Designing a nanobody against a PemK-like protein

Our target is a PemK-like protein, possibly a single domain of it, with this sequence: MAHFDFGEVYWIEKSFDDDPEQSKLRPAIIVGKENDDLILVATTTQGPEDPPKPYDQFKFPILNWRKAGLTEPSWCLCLVLIELPKEALQKCIGKMDERDYEILLDFLETVHG

The site spans several loops and strands, where aromatic and aliphatic side chains lie among charged ones. We start from this nanobody: DVQLVESGGGLVQAGGSLGLSCAASGTISDNDALGWYRQAPGKQREMVATSLTGFPPEYADSAKGRFTISRDNAKNTVYLQMNSLKPEDTAVYYCNYNILSRGFDELEYWGQGTQVTVSS

A model of the two together, with the target as the first chain:
């Protein structure tokens, strides 16, 4: 499990300091590498609304979410980037469709610049 | 918990101006989004203006050039200056507050609304 590829989707575990016995698993997608760290984008099932919420402008739809290994319609919350060492990756659950991933990378460039 | 209270609504003639304010009664984080929405009778609620920390304000097309959102963090207050008002601007205006708890979870709060009526 030390091997990875860009566009792969992983469960990442996040513990909360104010409730350390509670941890949440959230799917995230490998989108880059900086030095020894991987850069991932978080996902959300809280999709865009009408009228739009302030964070909706940063939500990229994962059109083929089933191929990505997700169980329901999901979006990349592109405002939120996660840095992790590759040794911290846990379970790979899928890989983004190549077309979705290429468009995601373009979208991330527009958000982060 | 955050409570939002709008004020400044009222009756105004077309072409006039109004300033709305929204005072928070709880602690507000600097990593937040404050906005104004409106709902006219029989219509869906729509975005008017949003202010996200670190980004330029965004405005609905109907508000651009006429409305200005601003904030005073020391007073925990957000403002909407509305100029060149039109009868089409008649609606209940709502203050809206959003945060990303722990970077991932959206929490949303709404004010009670304030009526703006623009007569011809």
């Amino acid at each position: 499990m030390a091997h990875f590829d860009f566009g792969e989707v992983y469960w990442i575990e996040k513990s909360f300091d104010d409730d350390p016995e509670q941890s949440k698993l959230r799917p995230a997608i490998i989108v880059g590498k900086e030095n020894d760290d991987l850069i991932l984008v978080a996902t959300t099932t809280q999709g865009p609304e009408d009228p739009p919420k302030p964070y909706d402008q940063f939500k990229f739809p994962i059109l083929n979410w089933r191929k990505a290994g997700l169980t329901e319609p999901s979006w990349c919350l592109c405002l939120v980037l996660i840095e992790l060492p590759k040794e911290a990756l846990q379970k790979c659950i899928g890989k983004m469709d190549e077309r979705d991933y290429e468009i995601l990378l373009d979208f991330l460039e527009t958000v982060h610049g | 918990d955050v409570q939002l209270v709008e004020s400044g609504g009222g009756l105004v003639q077309a072409g006039g101006s109004l300033g709305l304010s929204c005072a928070a009664s709880g602690t507000i984080s600097d990593n937040d989004a404050l906005g104004w929405y409106r709902q006219a009778p029989g219509k869906q609620r729509e975005m008017v203006a949003t202010s996200l920390t670190g980004f330029p304000p965004e405005y609905a097309d109907s508000a651009k050039g006429r409305f200005t959102i601003s904030r005073d963090n020391a007073k925990n207050t957000v403002y909407l200056q509305m100029n060149s008002l039109k009868p089409e601007d008649t609606a209940v205006y709502y203050c809206n507050y959003n945060i990303l708890s722990r970077g991932f979870d959206e929490l949303e709060y709404w004010g009670q609304g304030t009526q703006v009526t623009v007569s011809s």

Residues are numbered sequentially along each chain, without an antibody scheme. The binder's CDR1 and CDR2 loops sit over target Pro54, Tyr55, Phe58 and Leu79, while CDR3 stretches from Tyr55 toward target Phe16, Arg26 and Ile82. All structures and outcomes here are computed, and none has been tested experimentally. Each trial is compared with the best design so far, which we call the template.

We begin with Glu106Ile in CDR3, which is predicted to improve binding. The glutamate forms a salt bridge with target Lys59, but also lies near the negative charge of target Asp56. Isoleucine gives up both relationships, stays against target Tyr55 and reaches Leu77. A hydrophobic contact may be worth more here than a charge with mixed neighbors. This design becomes the template.

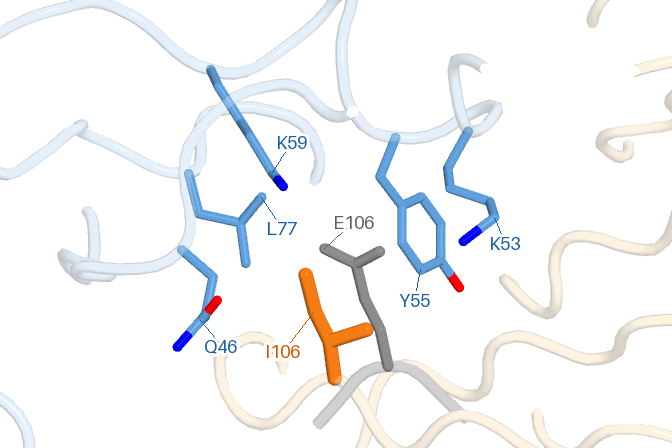
Glu106Ile, with the old side chain in gray, the new one in orange, and target Gln46, Lys53, Tyr55, Lys59 and Leu77 in blue. These views use one predicted model apiece and draw its polar contacts as dashes; the text goes by what most predictions agree on, which may be fewer bonds.

Next is Asn98Met, also in CDR3, and by the model this design is more likely to bind. Methionine preserves asparagine's contact and backbone hydrogen bond with target Tyr55, and its longer chain also meets target Lys53. Binder Gly103 and Ile106 gain backbone hydrogen bonds to target Arg26 and Gln46, respectively, suggesting a better seated loop. We carry it forward.

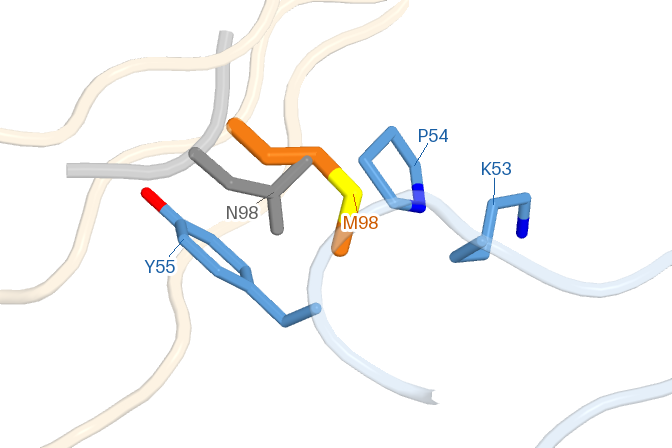
Asn98Met beside target Lys53, Pro54 and Tyr55.

Now we combine Asp32Phe, Leu52Gln and Gly103Phe, one in each CDR, and the result is predicted to be severely damaging. The model cannot place the variant reliably, so we know only the old contacts. Binder Asp32 grazes target Tyr55, Leu52 lies against the target's Tyr55 and Phe58 rings, and Gly103 bonds to target Arg26. Polarity beside those rings, or bulk in place of glycine, could be responsible. The template stands.

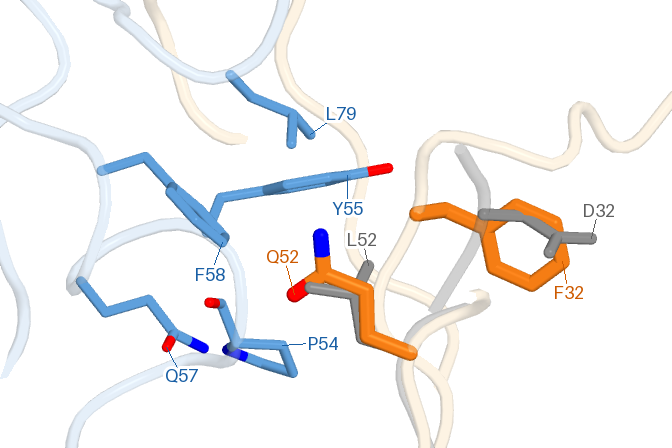
Leu52Gln and Asp32Phe, laid onto the earlier pose near target Tyr55, Phe58 and Leu79.

Thr50Glu and Phe55Ile in CDR2, with Gly103Phe and Phe104Arg in CDR3, are far inferior by the score. Again the placement is uncertain. In the template, binder Thr50 touches target Pro54, binder Phe55 covers target Phe58 and Leu79, and binder Phe104 meets target Arg26, Ala42, Val80 and Ile82. New charges plausibly suit these largely nonpolar contacts poorly. Gly103Phe recurs from the previous trial, but is not isolated. We keep none of these substitutions.

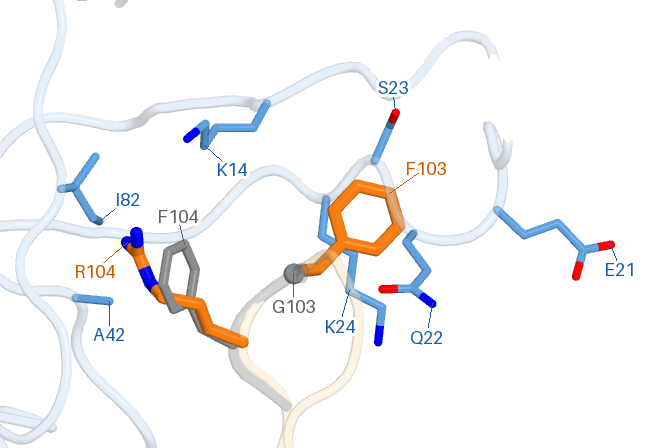
Phe104Arg and Gly103Phe, laid onto the earlier pose near target Lys14, Lys24, Ala42 and Ile82.

With Ala33Ile in CDR1 and Met98Asn, Ser101Asp and Arg102Glu in CDR3, the nanobody is predicted to bind more tightly. Alanine touches only target Pro54, whereas isoleucine adds contact and a backbone hydrogen bond with Tyr55. The restored binder Asn98 trades target Lys53 for Pro54. Binder Asp101, replacing a scarcely engaged serine, meets target Phe16 and forms a salt bridge with Lys24. Binder Glu102 loses arginine's salt bridge to target Asp18 but bonds to the backbone of Asp17, despite the nearby negative charges. All four enter the template, and we cannot divide the credit.

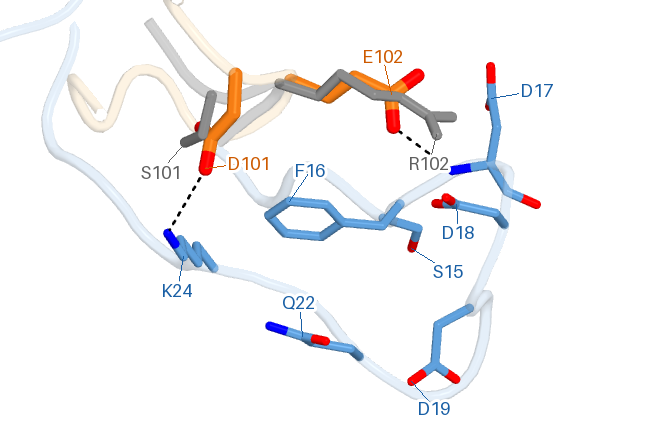
Arg102Glu and Ser101Asp among target Phe16, Asp17, Asp18, Gln22 and Lys24.

Asp32Ile, in CDR1, is predicted to impair binding. Either side chain only brushes target Tyr55, so the contacts do not explain the loss. Aspartate stays.

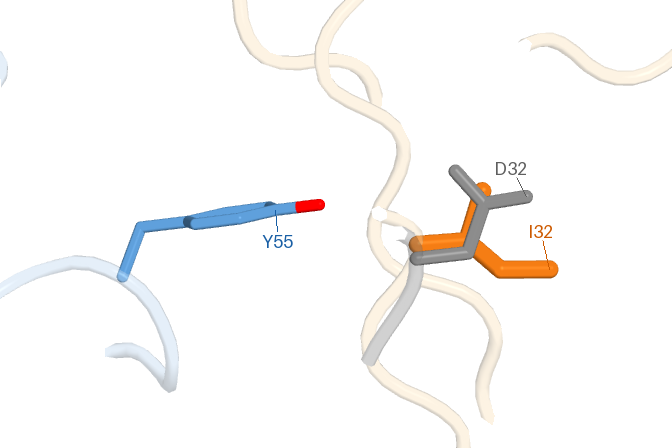
Asp32Ile next to target Tyr55.

One position along, Ile33Leu makes the design much less likely to bind, by the model. Leucine still touches target Pro54 and Tyr55, but the backbone hydrogen bond to Tyr55 disappears. Binder Leu100 also leaves that tyrosine, and binder Asp105 loses its packing against target Lys24. The two side chains are isomers, so shape probably matters: isoleucine branches nearer the backbone and may hold it in a better position. We retain isoleucine.

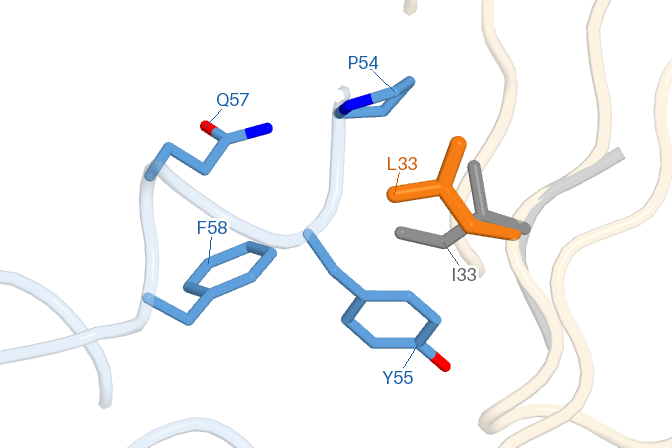
Ile33Leu with target Pro54, Tyr55, Gln57 and Phe58.

Back in CDR3, Asn98Ala, Phe104Met and Asp105Asn give a design predicted to bind far more weakly. Alanine preserves the contacts at position 98. Methionine, however, loses the ring's contacts with target Lys14 and Ile82, and neutral Asn105 forfeits the salt bridges to target Lys24 and Arg26. Binder Glu102 also lets go of target Asp17. Lost packing and lost charge pairing may both contribute, and we discard the set.

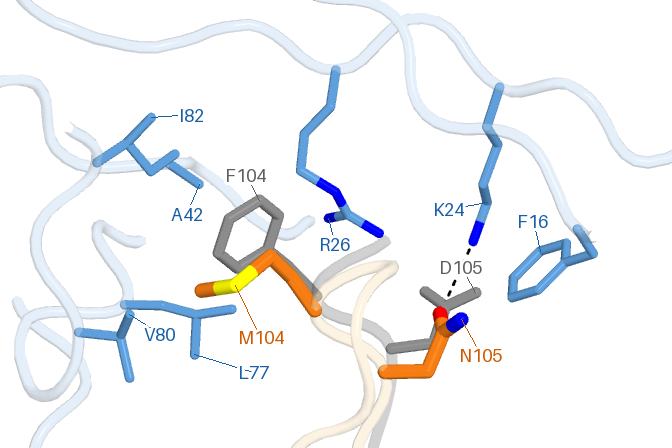
Phe104Met and Asp105Asn facing target Lys24, Arg26, Ala42, Val80 and Ile82.

Staying in CDR3, we try Ile99Phe, Phe104Tyr and Leu107Tyr, a combination predicted to be advantageous. Position 99 remains at the fringe of target Tyr55. Binder Tyr104 loses target Lys14 but keeps a ring against Arg26, Ala42, Val80 and Ile82. Where leucine has no consistent partner, binder Tyr107 makes a hydrogen bond to target Lys24. Elsewhere, binder Ile106 regains target Leu77, and Glu102 is no longer close to target Asp18. This becomes our template.

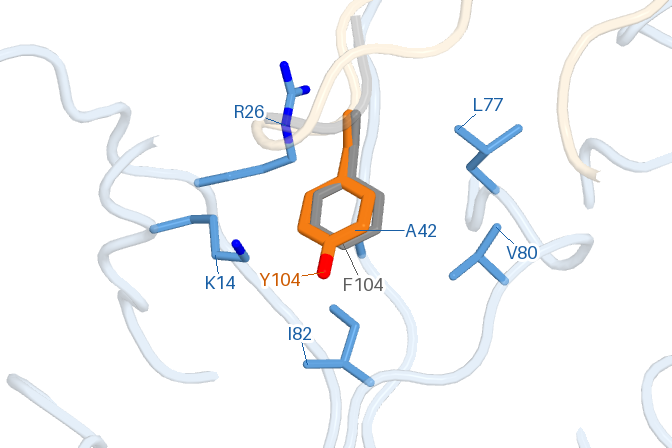
Phe104Tyr with target Lys14, Arg26, Ala42, Val80 and Ile82.

Tyr107Phe is predicted to be tolerated, with little change either way. Removing the hydroxyl removes the hydrogen bond to target Lys24, and phenylalanine finds no lasting contact. That bond therefore seems to contribute little. The template keeps tyrosine.

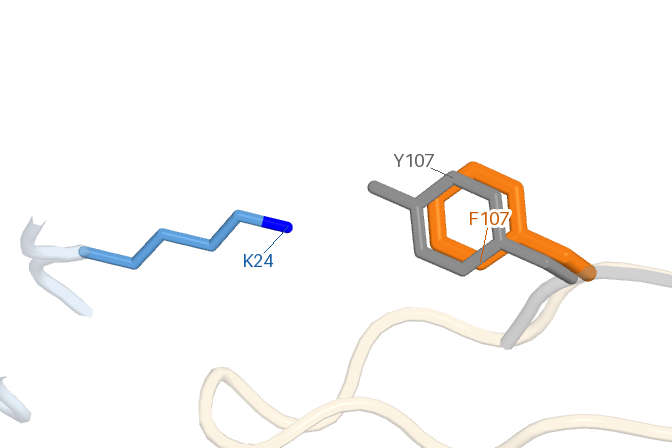
Tyr107Phe near target Lys24.

The reversion Tyr104Phe comes out about level by the score. Both rings rest against target Arg26, Ala42, Val80 and Ile82, suggesting that this hydroxyl is dispensable too. The template is unchanged.

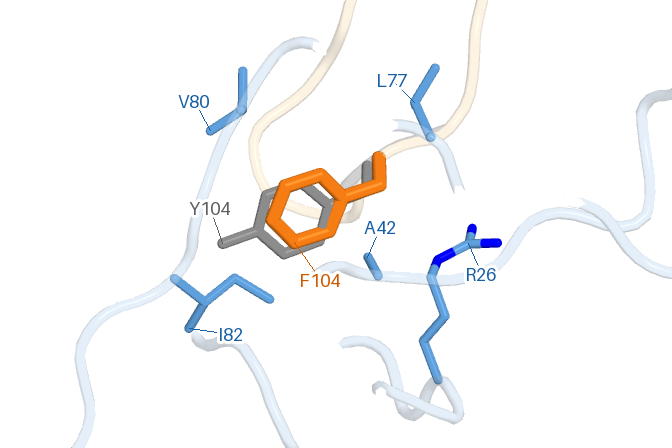
Tyr104Phe beside target Arg26, Ala42, Leu77, Val80 and Ile82.

Asn31Ile in CDR1, together with Phe99Met and Ile106Glu in CDR3, is predicted to impair binding. Position 31 keeps its backbone bond to target Tyr55 but loses Val80, while position 99 stays peripheral. Binder Glu106 gains salt bridges to target Lys53 and Lys59, yet leaves Leu77 and again approaches Asp56. The backbone bond from binder Ile33 to target Tyr55 also goes. This fits the first trial's preference for isoleucine, although the other substitutions may share the blame. We adopt none of them.

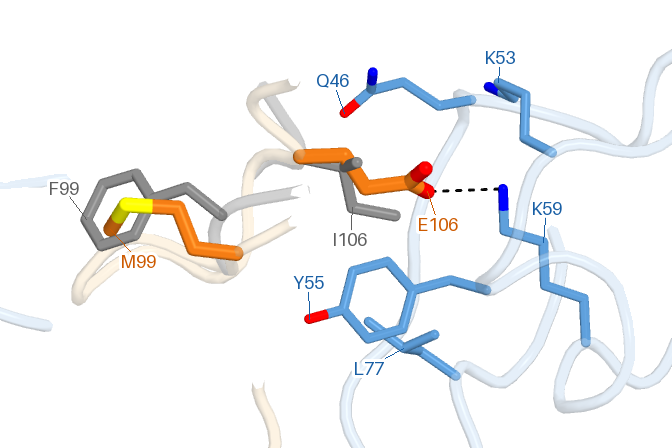
Ile106Glu and Phe99Met with target Gln46, Lys53, Tyr55, Lys59 and Leu77.

Next come Asn31Asp and Leu34Val in CDR1 with Tyr104Gly and Tyr107Leu in CDR3, and the model finds binding far less likely. Position 31 keeps its contacts, position 34 has no regular partner either way, and position 107 loses its apparently dispensable bond. Glycine, though, abandons target Arg26, Ala42, Val80 and Ile82. The binder shifts, its Phe55 losing target Leu79 and its Glu102 losing target Phe16 and the bond to Asp17. The missing ring at 104 is the likeliest cause, though not an isolated one. We stay with the template.

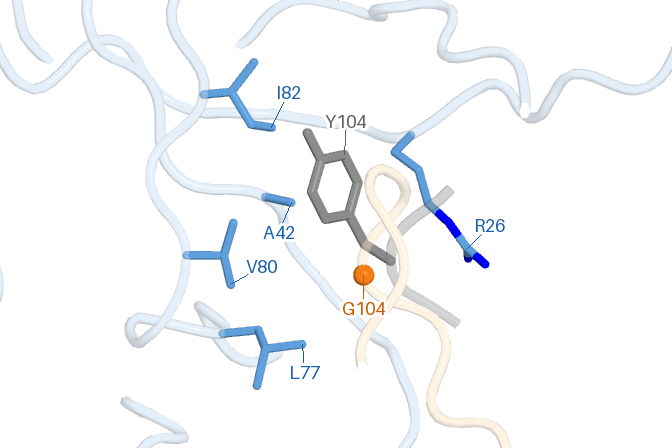
Tyr104Gly opposite target Arg26, Ala42, Leu77, Val80 and Ile82.

Phe99Glu is predicted to leave binding about the same. Ring and acid alike only skim target Tyr55, which probably explains why such different chemistry is accepted. Phenylalanine remains.

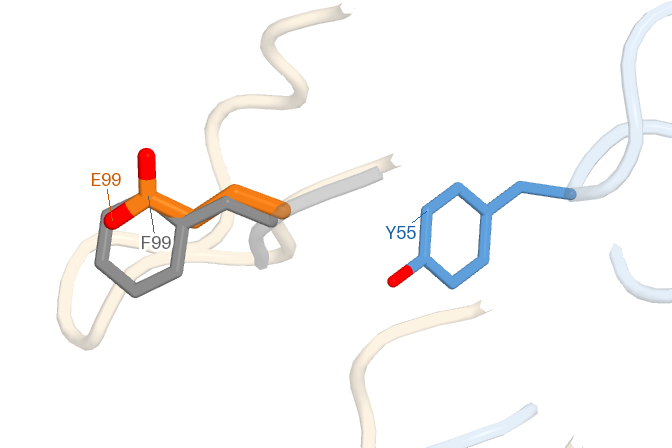
Phe99Glu near target Tyr55.

With Tyr104Lys alone, the design is predicted to bind much more weakly. Lysine still reaches target Ala42 and Ile82 but loses Arg26 and Val80, and binder Asp101 and Glu102 lose their respective contacts with target Phe16 and Asp17. A slender, positive side chain is presumably a poor replacement for a broad ring on a hydrophobic patch bordered by arginine. Tyrosine stays.

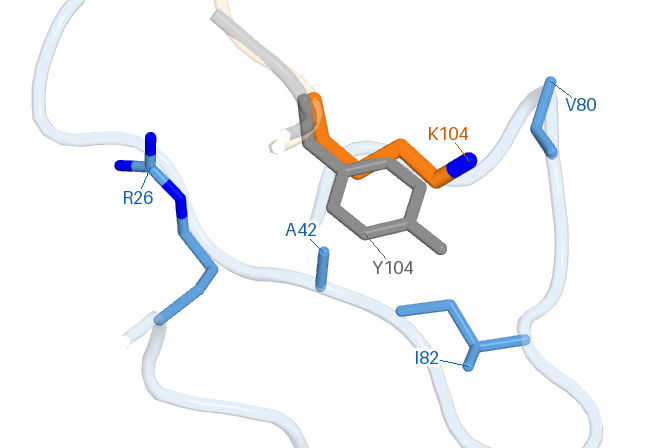
Tyr104Lys with target Arg26, Ala42, Val80 and Ile82.

Ile33Lys, Phe55Trp and Ile106Val, one in each CDR, are predicted to be highly damaging. No trustworthy placement emerges, so we reason from the template. Lysine brings charge to target Pro54 and Tyr55, tryptophan adds bulk at target Phe58 and Leu79, and valine shortens the reach toward target Leu77. Any of these might matter, and none is kept.

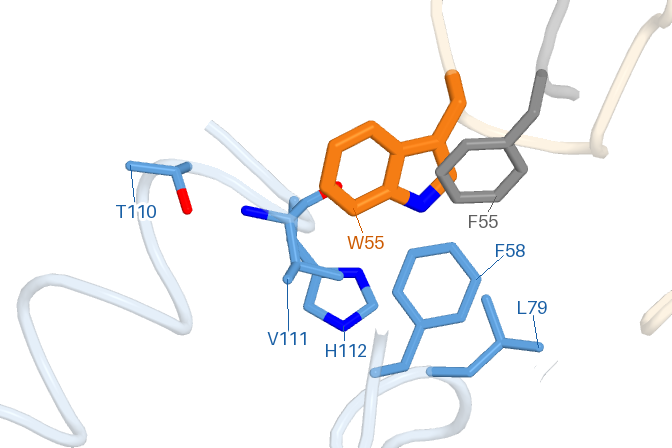
Phe55Trp with target Phe58, Leu79, Thr110, Val111 and His112.

Our best design is thus the template from the ninth trial, carrying Ala33Ile, Ile99Phe, Ser101Asp, Arg102Glu, Phe104Tyr, Glu106Ile and Leu107Tyr. It is far superior to the start by the score, and its interface is predicted with confidence. Its sequence is: DVQLVESGGGLVQAGGSLGLSCAASGTISDNDILGWYRQAPGKQREMVATSLTGFPPEYADSAKGRFTISRDNAKNTVYLQMNSLKPEDTAVYYCNYNFLDEGYDIYEYWGQGTQVTVSS

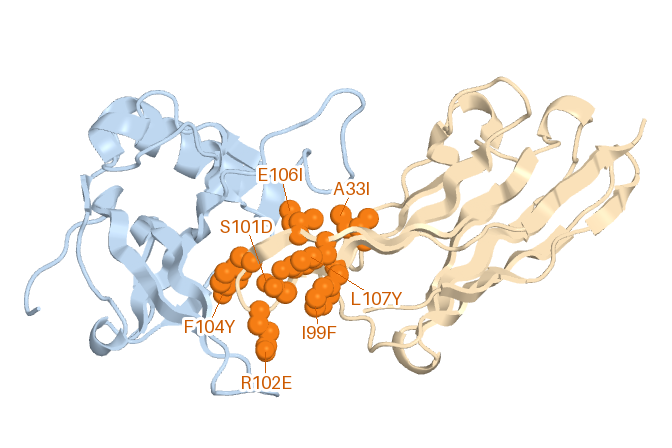
The final complex, with the target in pale blue, the binder in pale orange, and side chains that differ from the start as orange spheres.

So what does this target want from a binder? The predictions favor surrounding target Tyr55, with backbone hydrogen bonds from binder positions 31, 33 and 98 and hydrophobic contacts from 33, 100 and 106. They prefer isoleucine to leucine at 33 and to glutamate at 106. At 98, methionine beats asparagine when tested alone, although the best design has asparagine. Binder position 104 calls for an aromatic ring, phenylalanine or tyrosine, against target Ala42, Val80 and Ile82.

With less certainty, because they change only in groups, the predictions favor binder Leu52 and Phe55 over target Phe58 and Leu79, glycine at 103, and aspartates at 101 and 105 facing the patch formed by target Lys24 and Arg26. Binder position 99 and the hydroxyl at 107 offer latitude. The predictions argue against isoleucine at 32, against replacing the ring at 104 with something small or positive, and against trading the hydrophobic contact at 106 for salt bridges.